The surface this antibody Fv covers on its target, an S-protein homolog from Lupinus, is a set of strands bearing aromatic and other side chains, together with a short loop and the C-terminal tail.

Target sequence: MTTVYYIALFLVLACTFSNTINAAPGEVKIGLQTIIPTTGLVHFSCDSGGRFDLNRNEVHDWTVPSDKIEHCFAVWNQTSCYFNAYDDSDKGHFAVHWIVEEVAFYRSQDDLLNWELRAQWGG

Starting design: VH: QVQLVQSGAEVKKPGSSVKVSCKASGGTDIFYLISWVRQAPGQGLEWMGGIYPIFGLANYAQKFQGRVTITADESTSTAYMELSSLRSEDTAVYYCARSDPEKMAMDFWGQGTLVTVSS VL: DIVMTQSPDSLAVSLGERATINCKSSQSLLNIVKGISFLAWYQQKPGQPPKLLIYWADTLESGVPDRFSGSGSGTDFTLTISSLQAEDVAVYYCQQFYKLPYTFGQGTKVEIK

Predicted structure:
Amino acid sequence: MTTVYYIALFLVLACTFSNTINAAPGEVKIGLQTIIPTTGLVHFSCDSGGRFDLNRNEVHDWTVPSDKIEHCFAVWNQTSCYFNAYDDSDKGHFAVHWIVEEVAFYRSQDDLLNWELRAQWGG
Amino acid sequence: QVQLVQSGAEVKKPGSSVKVSCKASGGTDIFYLISWVRQAPGQGLEWMGGIYPIFGLANYAQKFQGRVTITADESTSTAYMELSSLRSEDTAVYYCARSDPEKMAMDFWGQGTLVTVSS
Amino acid sequence: DIVMTQSPDSLAVSLGERATINCKSSQSLLNIVKGISFLAWYQQKPGQPPKLLIYWADTLESGVPDRFSGSGSGTDFTLTISSLQAEDVAVYYCQQFYKLPYTFGQGTKVEIK
Repeated sequence: MTTVYYIALFLVLACTFSNTINAAPGEVKIGLQTIIPTTGLVHFSCDSGGRFDLNRNEVHDWTVPSDKIEHCFAVWNQTSCYFNAYDDSDKGHFAVHWIVEEVAFYRSQDDLLNWELRAQWGG
Repeated sequence: QVQLVQSGAEVKKPGSSVKVSCKASGGTDIFYLISWVRQAPGQGLEWMGGIYPIFGLANYAQKFQGRVTITADESTSTAYMELSSLRSEDTAVYYCARSDPEKMAMDFWGQGTLVTVSS
Repeated sequence: DIVMTQSPDSLAVSLGERATINCKSSQSLLNIVKGISFLAWYQQKPGQPPKLLIYWADTLESGVPDRFSGSGSGTDFTLTISSLQAEDVAVYYCQQFYKLPYTFGQGTKVEIK
């Protein structure tokens, strides 16, 4: 179950970030994708990223100042999640990648190969 | 400081509708969830529904589905609750309350609006 | 819906003594990643709106006296008033914020014995 999910995660992210543009000095690139298997929008509001809605497998890319925390709020399926899309744990990295699935939010820094569980629906 | 100011008390006949307003001001006027909670005389608190104004998304407790409509106008920082087909058991104080996006608990409450339904 | 059940329904406590209110949810309120249970406690005095006391099961809201404390995780939660004061006479409610609809407990009336 988890292994199959990670394989699908890697394949979709590799396709969506193939055209990554380097951020300017003092900025960090954030990419966020949902892979929730059910239909329906996931609604996001982020400090710099603004408001955006994602369908299954859609990606949103934006840049943030490297000296500010990027607070985000997400709503889906009668639940929500408050999370930091960029924070002090990301300092020194040029990109932060997020995958949002039906239980949890995973983050990778720079390389799309190392994923950490960073947030969970519920709240 | 965030303040929630509700519209005044109302007396209604059975079968009619009521629309209560809740205006947020002070601090940041952005709010992530505005809930409506009612309390019948001598009874406990009952969550009716809420809205995420930044997304325009409303959710209702099943008991009120079909009779309640919750809306928001982000430009005026005002939420509205409309309850239709009023019955005498709808006599209650109706509160609006704001949830902080991180705490999620209702940290600011309006003063309450008494709605009396009588013939 | 997540059902919230408080006990007792009413409680009489002598001034200066400890008051303990229990709240149980029909399912876990624990966000495992954050290590936070999405449970809040409110105080309501007659003719007033509810006032937030505790959020995240154990975190005291700003301006609330430190004689109030919350404990518990998952499904079982406790509100404690370490030394009851006259102004603490009220009805106390728990509420879950894990999943919509955000349901309340039935309330616990605290009185002076």

All structures and binding outcomes here are computational predictions, and none comes from an assay. Numbering is sequential along each chain, and binder residues are marked VH or VL. Each variant is built from and compared with the reference, the best design so far.

What happens with VH proline 101 to alanine in CDR-H3 and VL tyrosine 98 to aspartate in CDR-L3?

Prediction: The pair is computed to be favorable and becomes the reference. VH Ala101 lies against target Phe73, as proline did. VL Asp98 gives up tyrosine's packing on target Gly122, keeps the backbone hydrogen bond with Gly123 and adds one from its backbone to Thr79. VL Tyr102 now meets target Gly123, while VH Ile54 stops packing against target Arg51. A better-seated CDR-L3 may explain the gain, though neither substitution is tested alone.

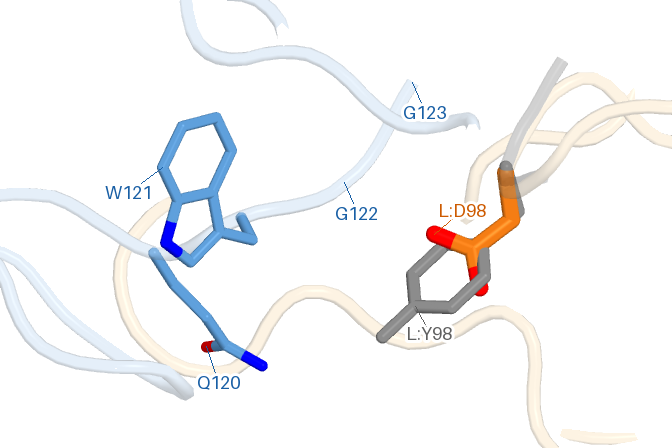
VL tyrosine 98 to aspartate, with the old side chain in gray, the new in orange and target Gln120 through Gly123 in blue. In every panel, a dashed line is a polar contact in that particular model; the text goes by what most predictions agree on, which may be fewer bonds.

How about VH tyrosine 52 to leucine, VH glutamate 102 to proline and VL isoleucine 32 to lysine?

Prediction: Predicted affinity falls, and the reference stands. In CDR-H2, VH Tyr52 covers target Phe73 and Val75, whereas leucine reaches only Val75. The other substituted positions keep their contacts, but VL Val33 loses a backbone hydrogen bond to target Gln120 and VL Tyr102 leaves target Gly123. Losing the contact between aromatic rings is one plausible cost.

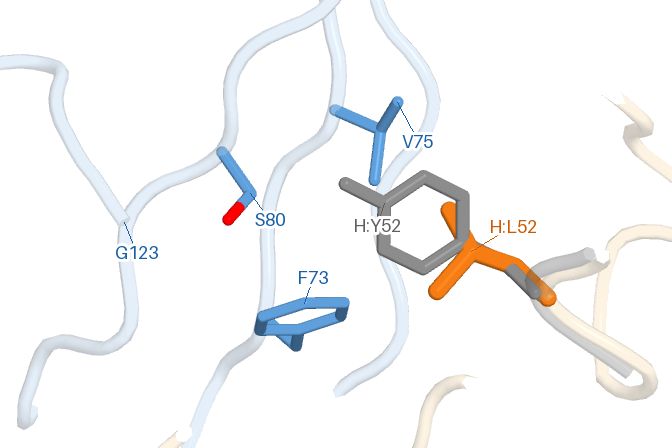
VH tyrosine 52 to leucine, with target Phe73, Val75, Ser80 and Gly123.

What follows from VH tyrosine 52 to isoleucine, VH phenylalanine 55 to tryptophan and VL isoleucine 32 to alanine?

Prediction: This variant is far inferior by the score. It yields no reliable model of the complex, so its contacts are unknown. In the reference, VH Tyr52 and Phe55 share target Phe73 and Val75, and removing one ring while enlarging the other may spoil that joint fit.

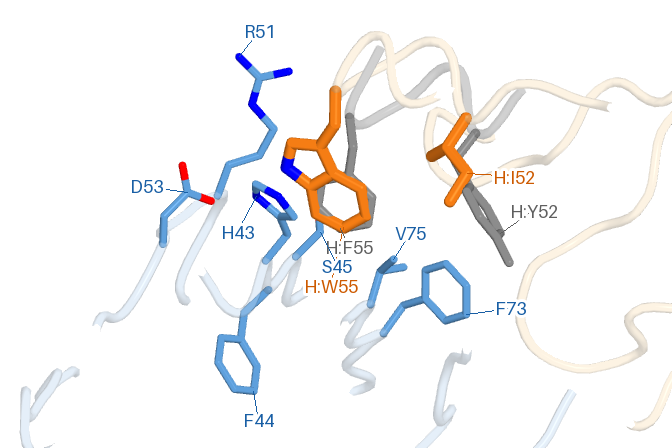
VH phenylalanine 55 to tryptophan and tyrosine 52 to isoleucine, near target His43, Arg51, Phe73 and Val75.

What if CDR-L3 takes VL aspartate 98 to asparagine and VL leucine 100 to serine?

Prediction: The pair is predicted to be harmless, with no clear gain, and is not carried forward. VL Asn98 keeps the hydrogen bonds to target Thr79 and Gly123, and VL Ser100 keeps both packing and hydrogen bonding with target Gln78. These bonds use the binder's backbone, which may be why the new side chains are tolerated.

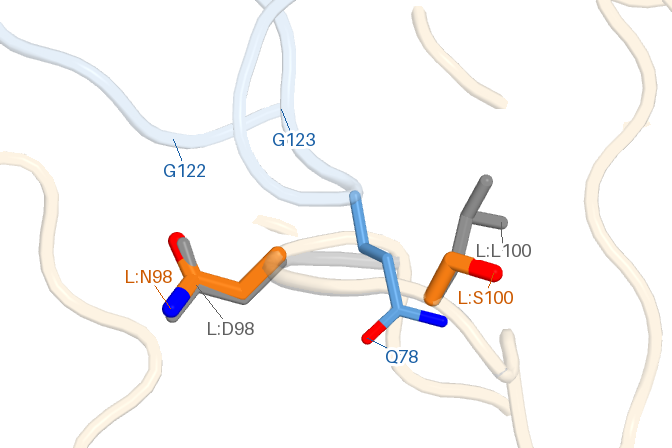
VL aspartate 98 to asparagine and leucine 100 to serine, with target Gln78, Gly122 and Gly123.

How does the design respond to VL phenylalanine 38 to tryptophan and VL phenylalanine 97 to tyrosine?

Prediction: Predicted affinity rises, and both substitutions join the reference. In CDR-L1, VL Trp38 covers target Gly122 and Gly123, as phenylalanine did. Glycine leaves its backbone exposed, so a broader flat ring could suit it. VL Tyr97 turns a glancing contact with target Gly123 into a hydrogen bond between backbones. Either change could be responsible. Meanwhile, VH Tyr32 gains target Phe73, and VH Phe31 loses target Ser45, Phe73 and Tyr82.

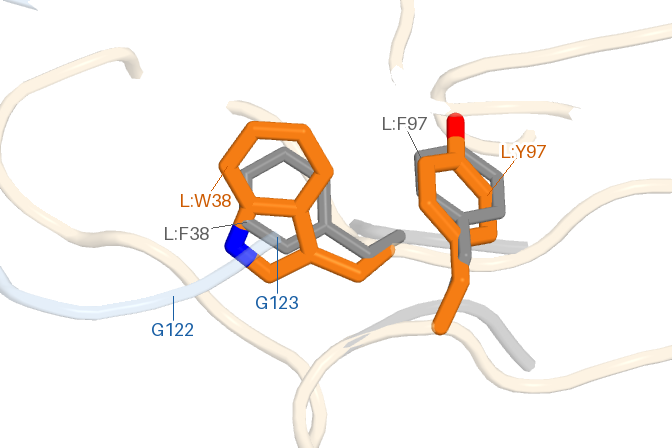
VL phenylalanine 38 to tryptophan and phenylalanine 97 to tyrosine, beside target Gly122 and Gly123.

What comes of VH phenylalanine 55 to glutamine, VH glutamate 102 to lysine and VL tryptophan 38 to tyrosine?

Prediction: The combination is computed to be strongly unfavorable. No dependable bound structure emerges. It replaces a ring lying across the target's strands with a polar amide, reverses a charge beside target Tyr82 and shrinks the ring over the tail, any of which might contribute.

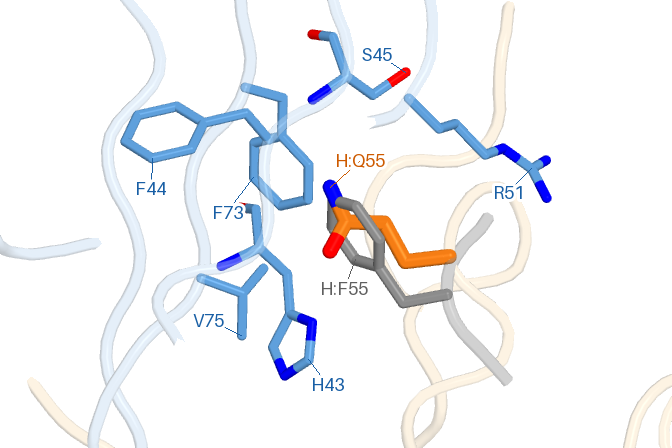
VH phenylalanine 55 to glutamine, among target His43, Phe44, Ser45, Phe73 and Val75.

What about VH leucine 57 to asparagine with VL valine 33 to methionine?

Prediction: Predicted affinity falls sharply. VH Leu57 rests against target His43, while asparagine only brushes Val75. VL Met33 keeps valine's contacts with target Leu117 through Ala119 and adds Gln120. Lost packing in CDR-H2 or an awkward fit for the longer methionine could matter, but the contacts do not readily explain so large a drop.

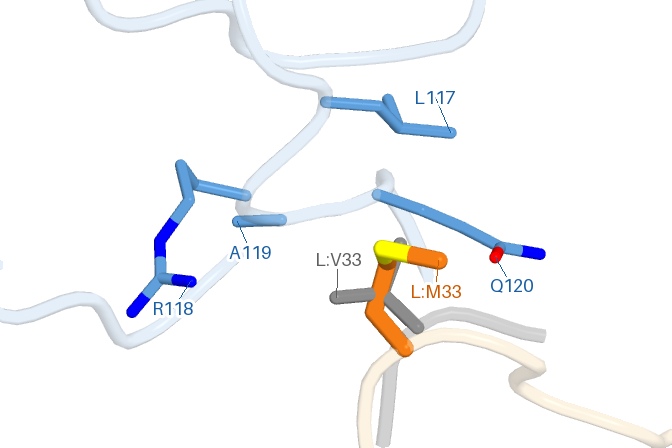
VL valine 33 to methionine, along target Leu117 through Gln120.

What is the effect of VH tyrosine 32 to leucine and VH glutamate 102 to leucine?

Prediction: The pair is predicted to be harmful. In CDR-H1, VH Tyr32 touches target Phe73 and Tyr82, and leucine retains only Phe73. VH Leu102 has no stable partner, whereas glutamate lay against target Tyr82. Both positions thus let go of the same tyrosine, a likely source of the loss.

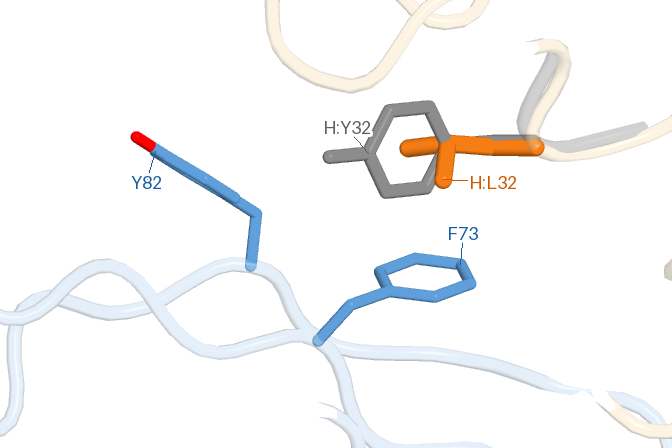
VH tyrosine 32 to leucine, with target Phe73 and Tyr82.

How does a variant with VH tyrosine 52 to asparagine and VL lysine 99 to phenylalanine fare?

Prediction: By the score it is far inferior. It cannot be placed on the target with confidence. A small amide is probably a poor stand-in for the ring over target Phe73 and Val75. VL Lys99 only grazes target Asn77 through Thr79, but a bulky ring there may carry its own cost.

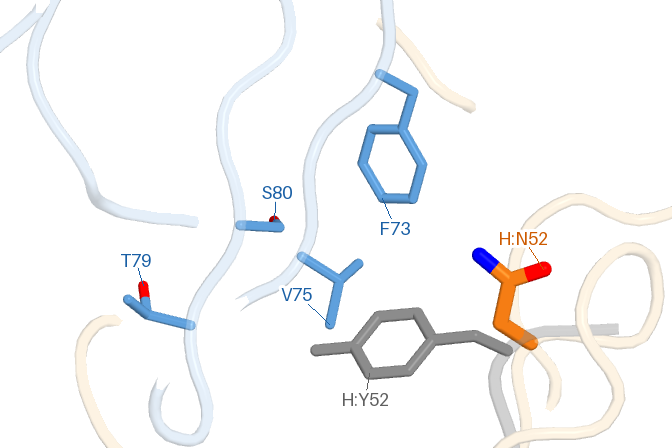
VH tyrosine 52 to asparagine, overlaid on the reference pose near target Phe73, Val75, Thr79 and Ser80.

What do VH phenylalanine 55 to methionine, VH asparagine 59 to glycine and VL tyrosine 102 to phenylalanine do together?

Prediction: They are predicted to be very harmful. The contacts offer little explanation. VH Met55 keeps the ring's partners and adds packing and a backbone hydrogen bond to target Arg51. VH Gly59 loses only a faint touch on target Gln78, and VL Phe102 skims target Gly123 as tyrosine did. Added flexibility in CDR-H2 is one possible cause.

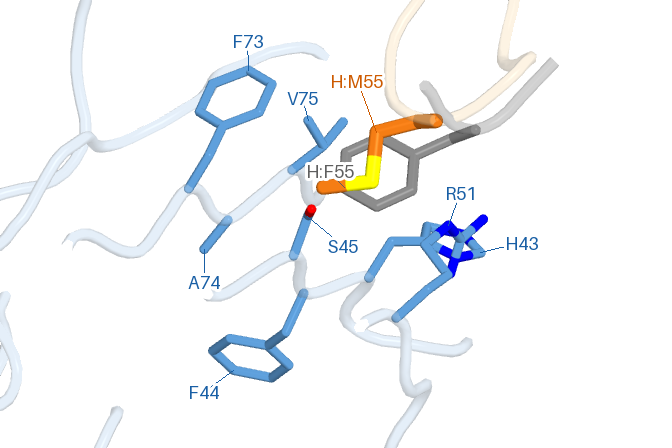
VH phenylalanine 55 to methionine, near target His43, Ser45, Arg51, Phe73 and Val75.

And VH phenylalanine 55 to leucine with VH methionine 104 to serine?

Prediction: The result is computed to be highly unfavorable. VH Leu55 gains target Arg51 but loses Phe44 and Ser45. VH Ser104 keeps target Gly123 but loses methionine's contact with Phe73. Thinner nonpolar cover over the strands seems to outweigh the gains, which include VL Tyr97 packing against target Gly123.

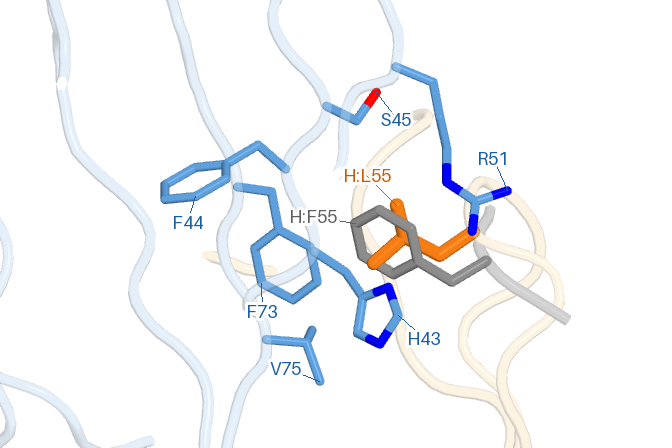
VH phenylalanine 55 to leucine, with target His43, Phe44, Ser45, Arg51, Phe73 and Val75.

What happens with VL tryptophan 38 to glutamine and VL aspartate 98 to leucine?

Prediction: Predicted affinity falls steeply. There is no trustworthy pose to inspect. Both original residues contact target Gly123, so removing the flat ring while making VL position 98 nonpolar may disrupt the seat for the tail.

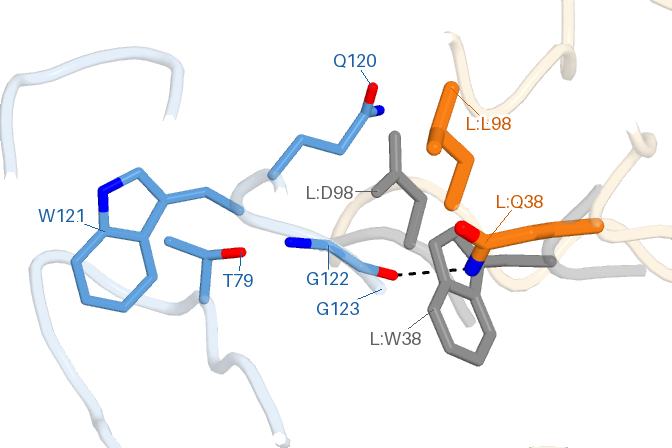
VL aspartate 98 to leucine and tryptophan 38 to glutamine, with target Thr79 and Gln120 through Gly123.

Where do VH tyrosine 32 to glutamate and VH tyrosine 52 to isoleucine lead?

Prediction: The variant is much inferior by the score. VH Glu32 abandons target Phe73 and Tyr82, suggesting that a carboxylate cannot replace the ring here. VH Ile52 still touches target Phe73 and Val75, though perhaps less snugly than tyrosine. New packing by VH Phe31 and Ala101 on target Phe73 does not appear to compensate.

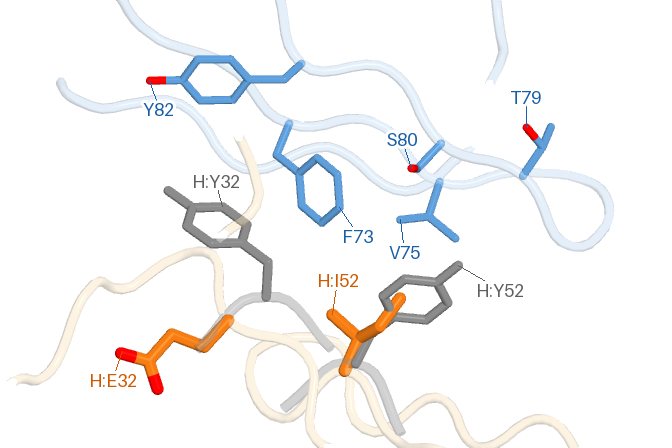
VH tyrosine 52 to isoleucine and tyrosine 32 to glutamate, near target Phe73, Val75 and Tyr82.

What if VH tyrosine 52 to isoleucine comes with VL aspartate 98 to glycine?

Prediction: This pairing is predicted to be severely harmful. Its bound arrangement is too uncertain to read. Glycine could loosen the VL backbone that bonds to target Thr79 and Gly123, while isoleucine removes the aromatic face beside target Phe73.

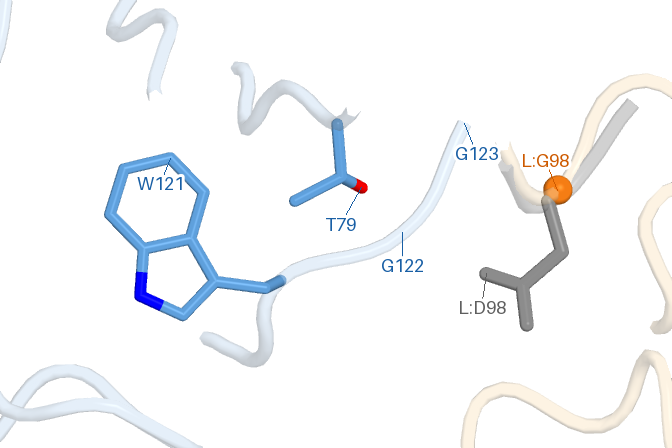
VL aspartate 98 to glycine, with target Thr79 and Trp121 through Gly123.

What results from VH aspartate 29 to leucine, VH glycine 56 to aspartate and VH alanine 101 to phenylalanine?

Prediction: The variant is superior by the score and becomes the reference. VH Ala101 touches only target Tyr82 in the outgoing reference, while phenylalanine spans Phe73 and Tyr82. VH positions 29 and 56 make no lasting target contact before or after, so the aromatic bridge is a tempting explanation, although it is not isolated. VL Tyr102 also settles against target Gly123, while VH Tyr32 loses target Phe73 and VH Leu57 loses target His43.

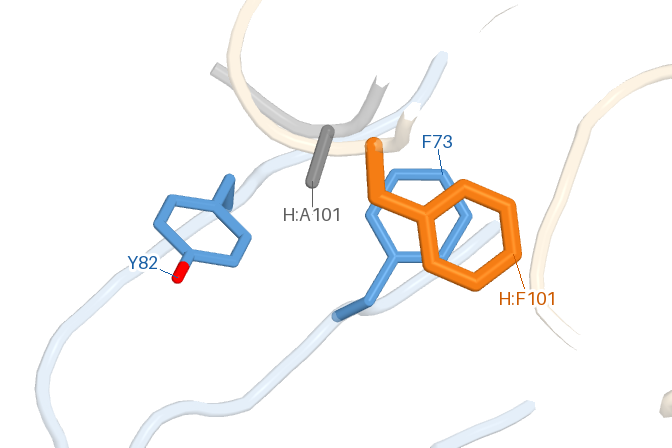
VH alanine 101 to phenylalanine, with target Phe73 and Tyr82.

How about VH phenylalanine 101 to proline, VL tryptophan 38 to alanine and VL lysine 99 to arginine?

Prediction: The set is computed to be very unfavorable, and the reference stands. No credible complex is found. Lysine to arginine is a mild change at a marginal contact, so the likelier causes are the rings removed from target Phe73 and Tyr82 and from the terminal glycines.

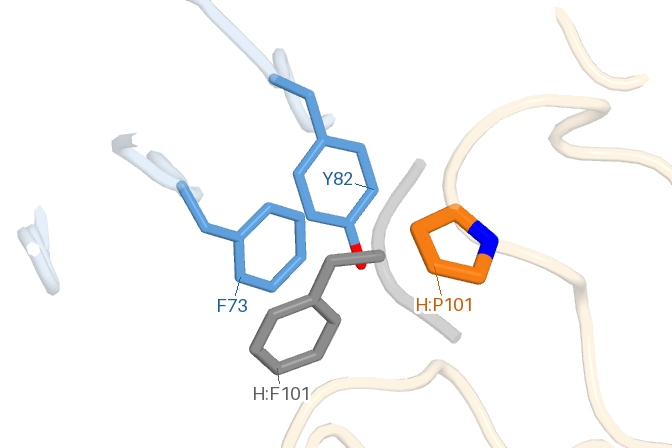
VH phenylalanine 101 to proline, beside target Phe73 and Tyr82.

The best design overall is this last reference: VH: QVQLVQSGAEVKKPGSSVKVSCKASGGTLIFYLISWVRQAPGQGLEWMGGIYPIFDLANYAQKFQGRVTITADESTSTAYMELSSLRSEDTAVYYCARSDFEKMAMDFWGQGTLVTVSS VL: DIVMTQSPDSLAVSLGERATINCKSSQSLLNIVKGISWLAWYQQKPGQPPKLLIYWADTLESGVPDRFSGSGSGTDFTLTISSLQAEDVAVYYCQQYDKLPYTFGQGTKVEIK

It differs from the start by VH Leu29, Asp56 and Phe101 and VL Trp38, Tyr97 and Asp98. It is far superior to the start by the score, and its interface is predicted with confidence.

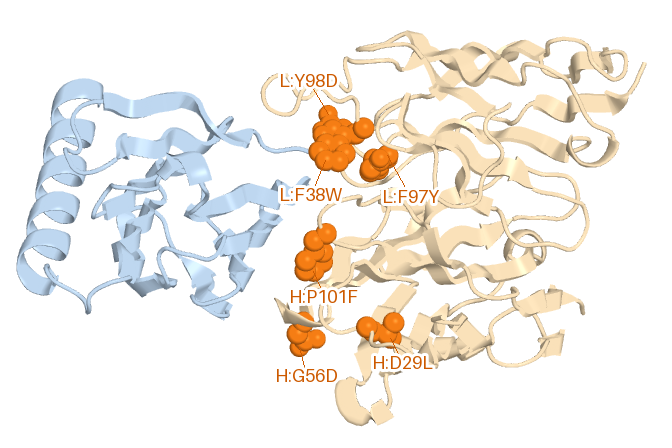
The final complex, with the target in pale blue, the binder in pale orange and side chains that differ from the start as orange spheres.

On the target's strands, the predictions favor aromatic cover: VH Tyr52 over target Phe73 and Val75, VH Phe55 reaching from those residues to His43 through Ser45, and VH Phe101 across target Phe73 and Tyr82. VH Glu102 and Met104 support this patch, with VH Ile54 against target Arg51.

Around the target's C-terminus, they favor a broad ring, VL Trp38, over the glycines, and the compact VL Val33 along the preceding strand. Hydrogen bonds involving backbone atoms complete the fit, linking VL Asn31 and Ile32 to target Gln120, VL Asp98 and Tyr102 to target Gly123, and VL Leu100 to target Gln78. Asparagine at VL 98 together with serine at VL 100 appears tolerable.

The predictions argue against replacing the rings at VH 32, 52, 55 and 101 or VL 38, losing VH Glu102, and putting leucine or glycine at VL 98. Each of these warnings comes from combined substitutions, so the cost of any single one remains an inference.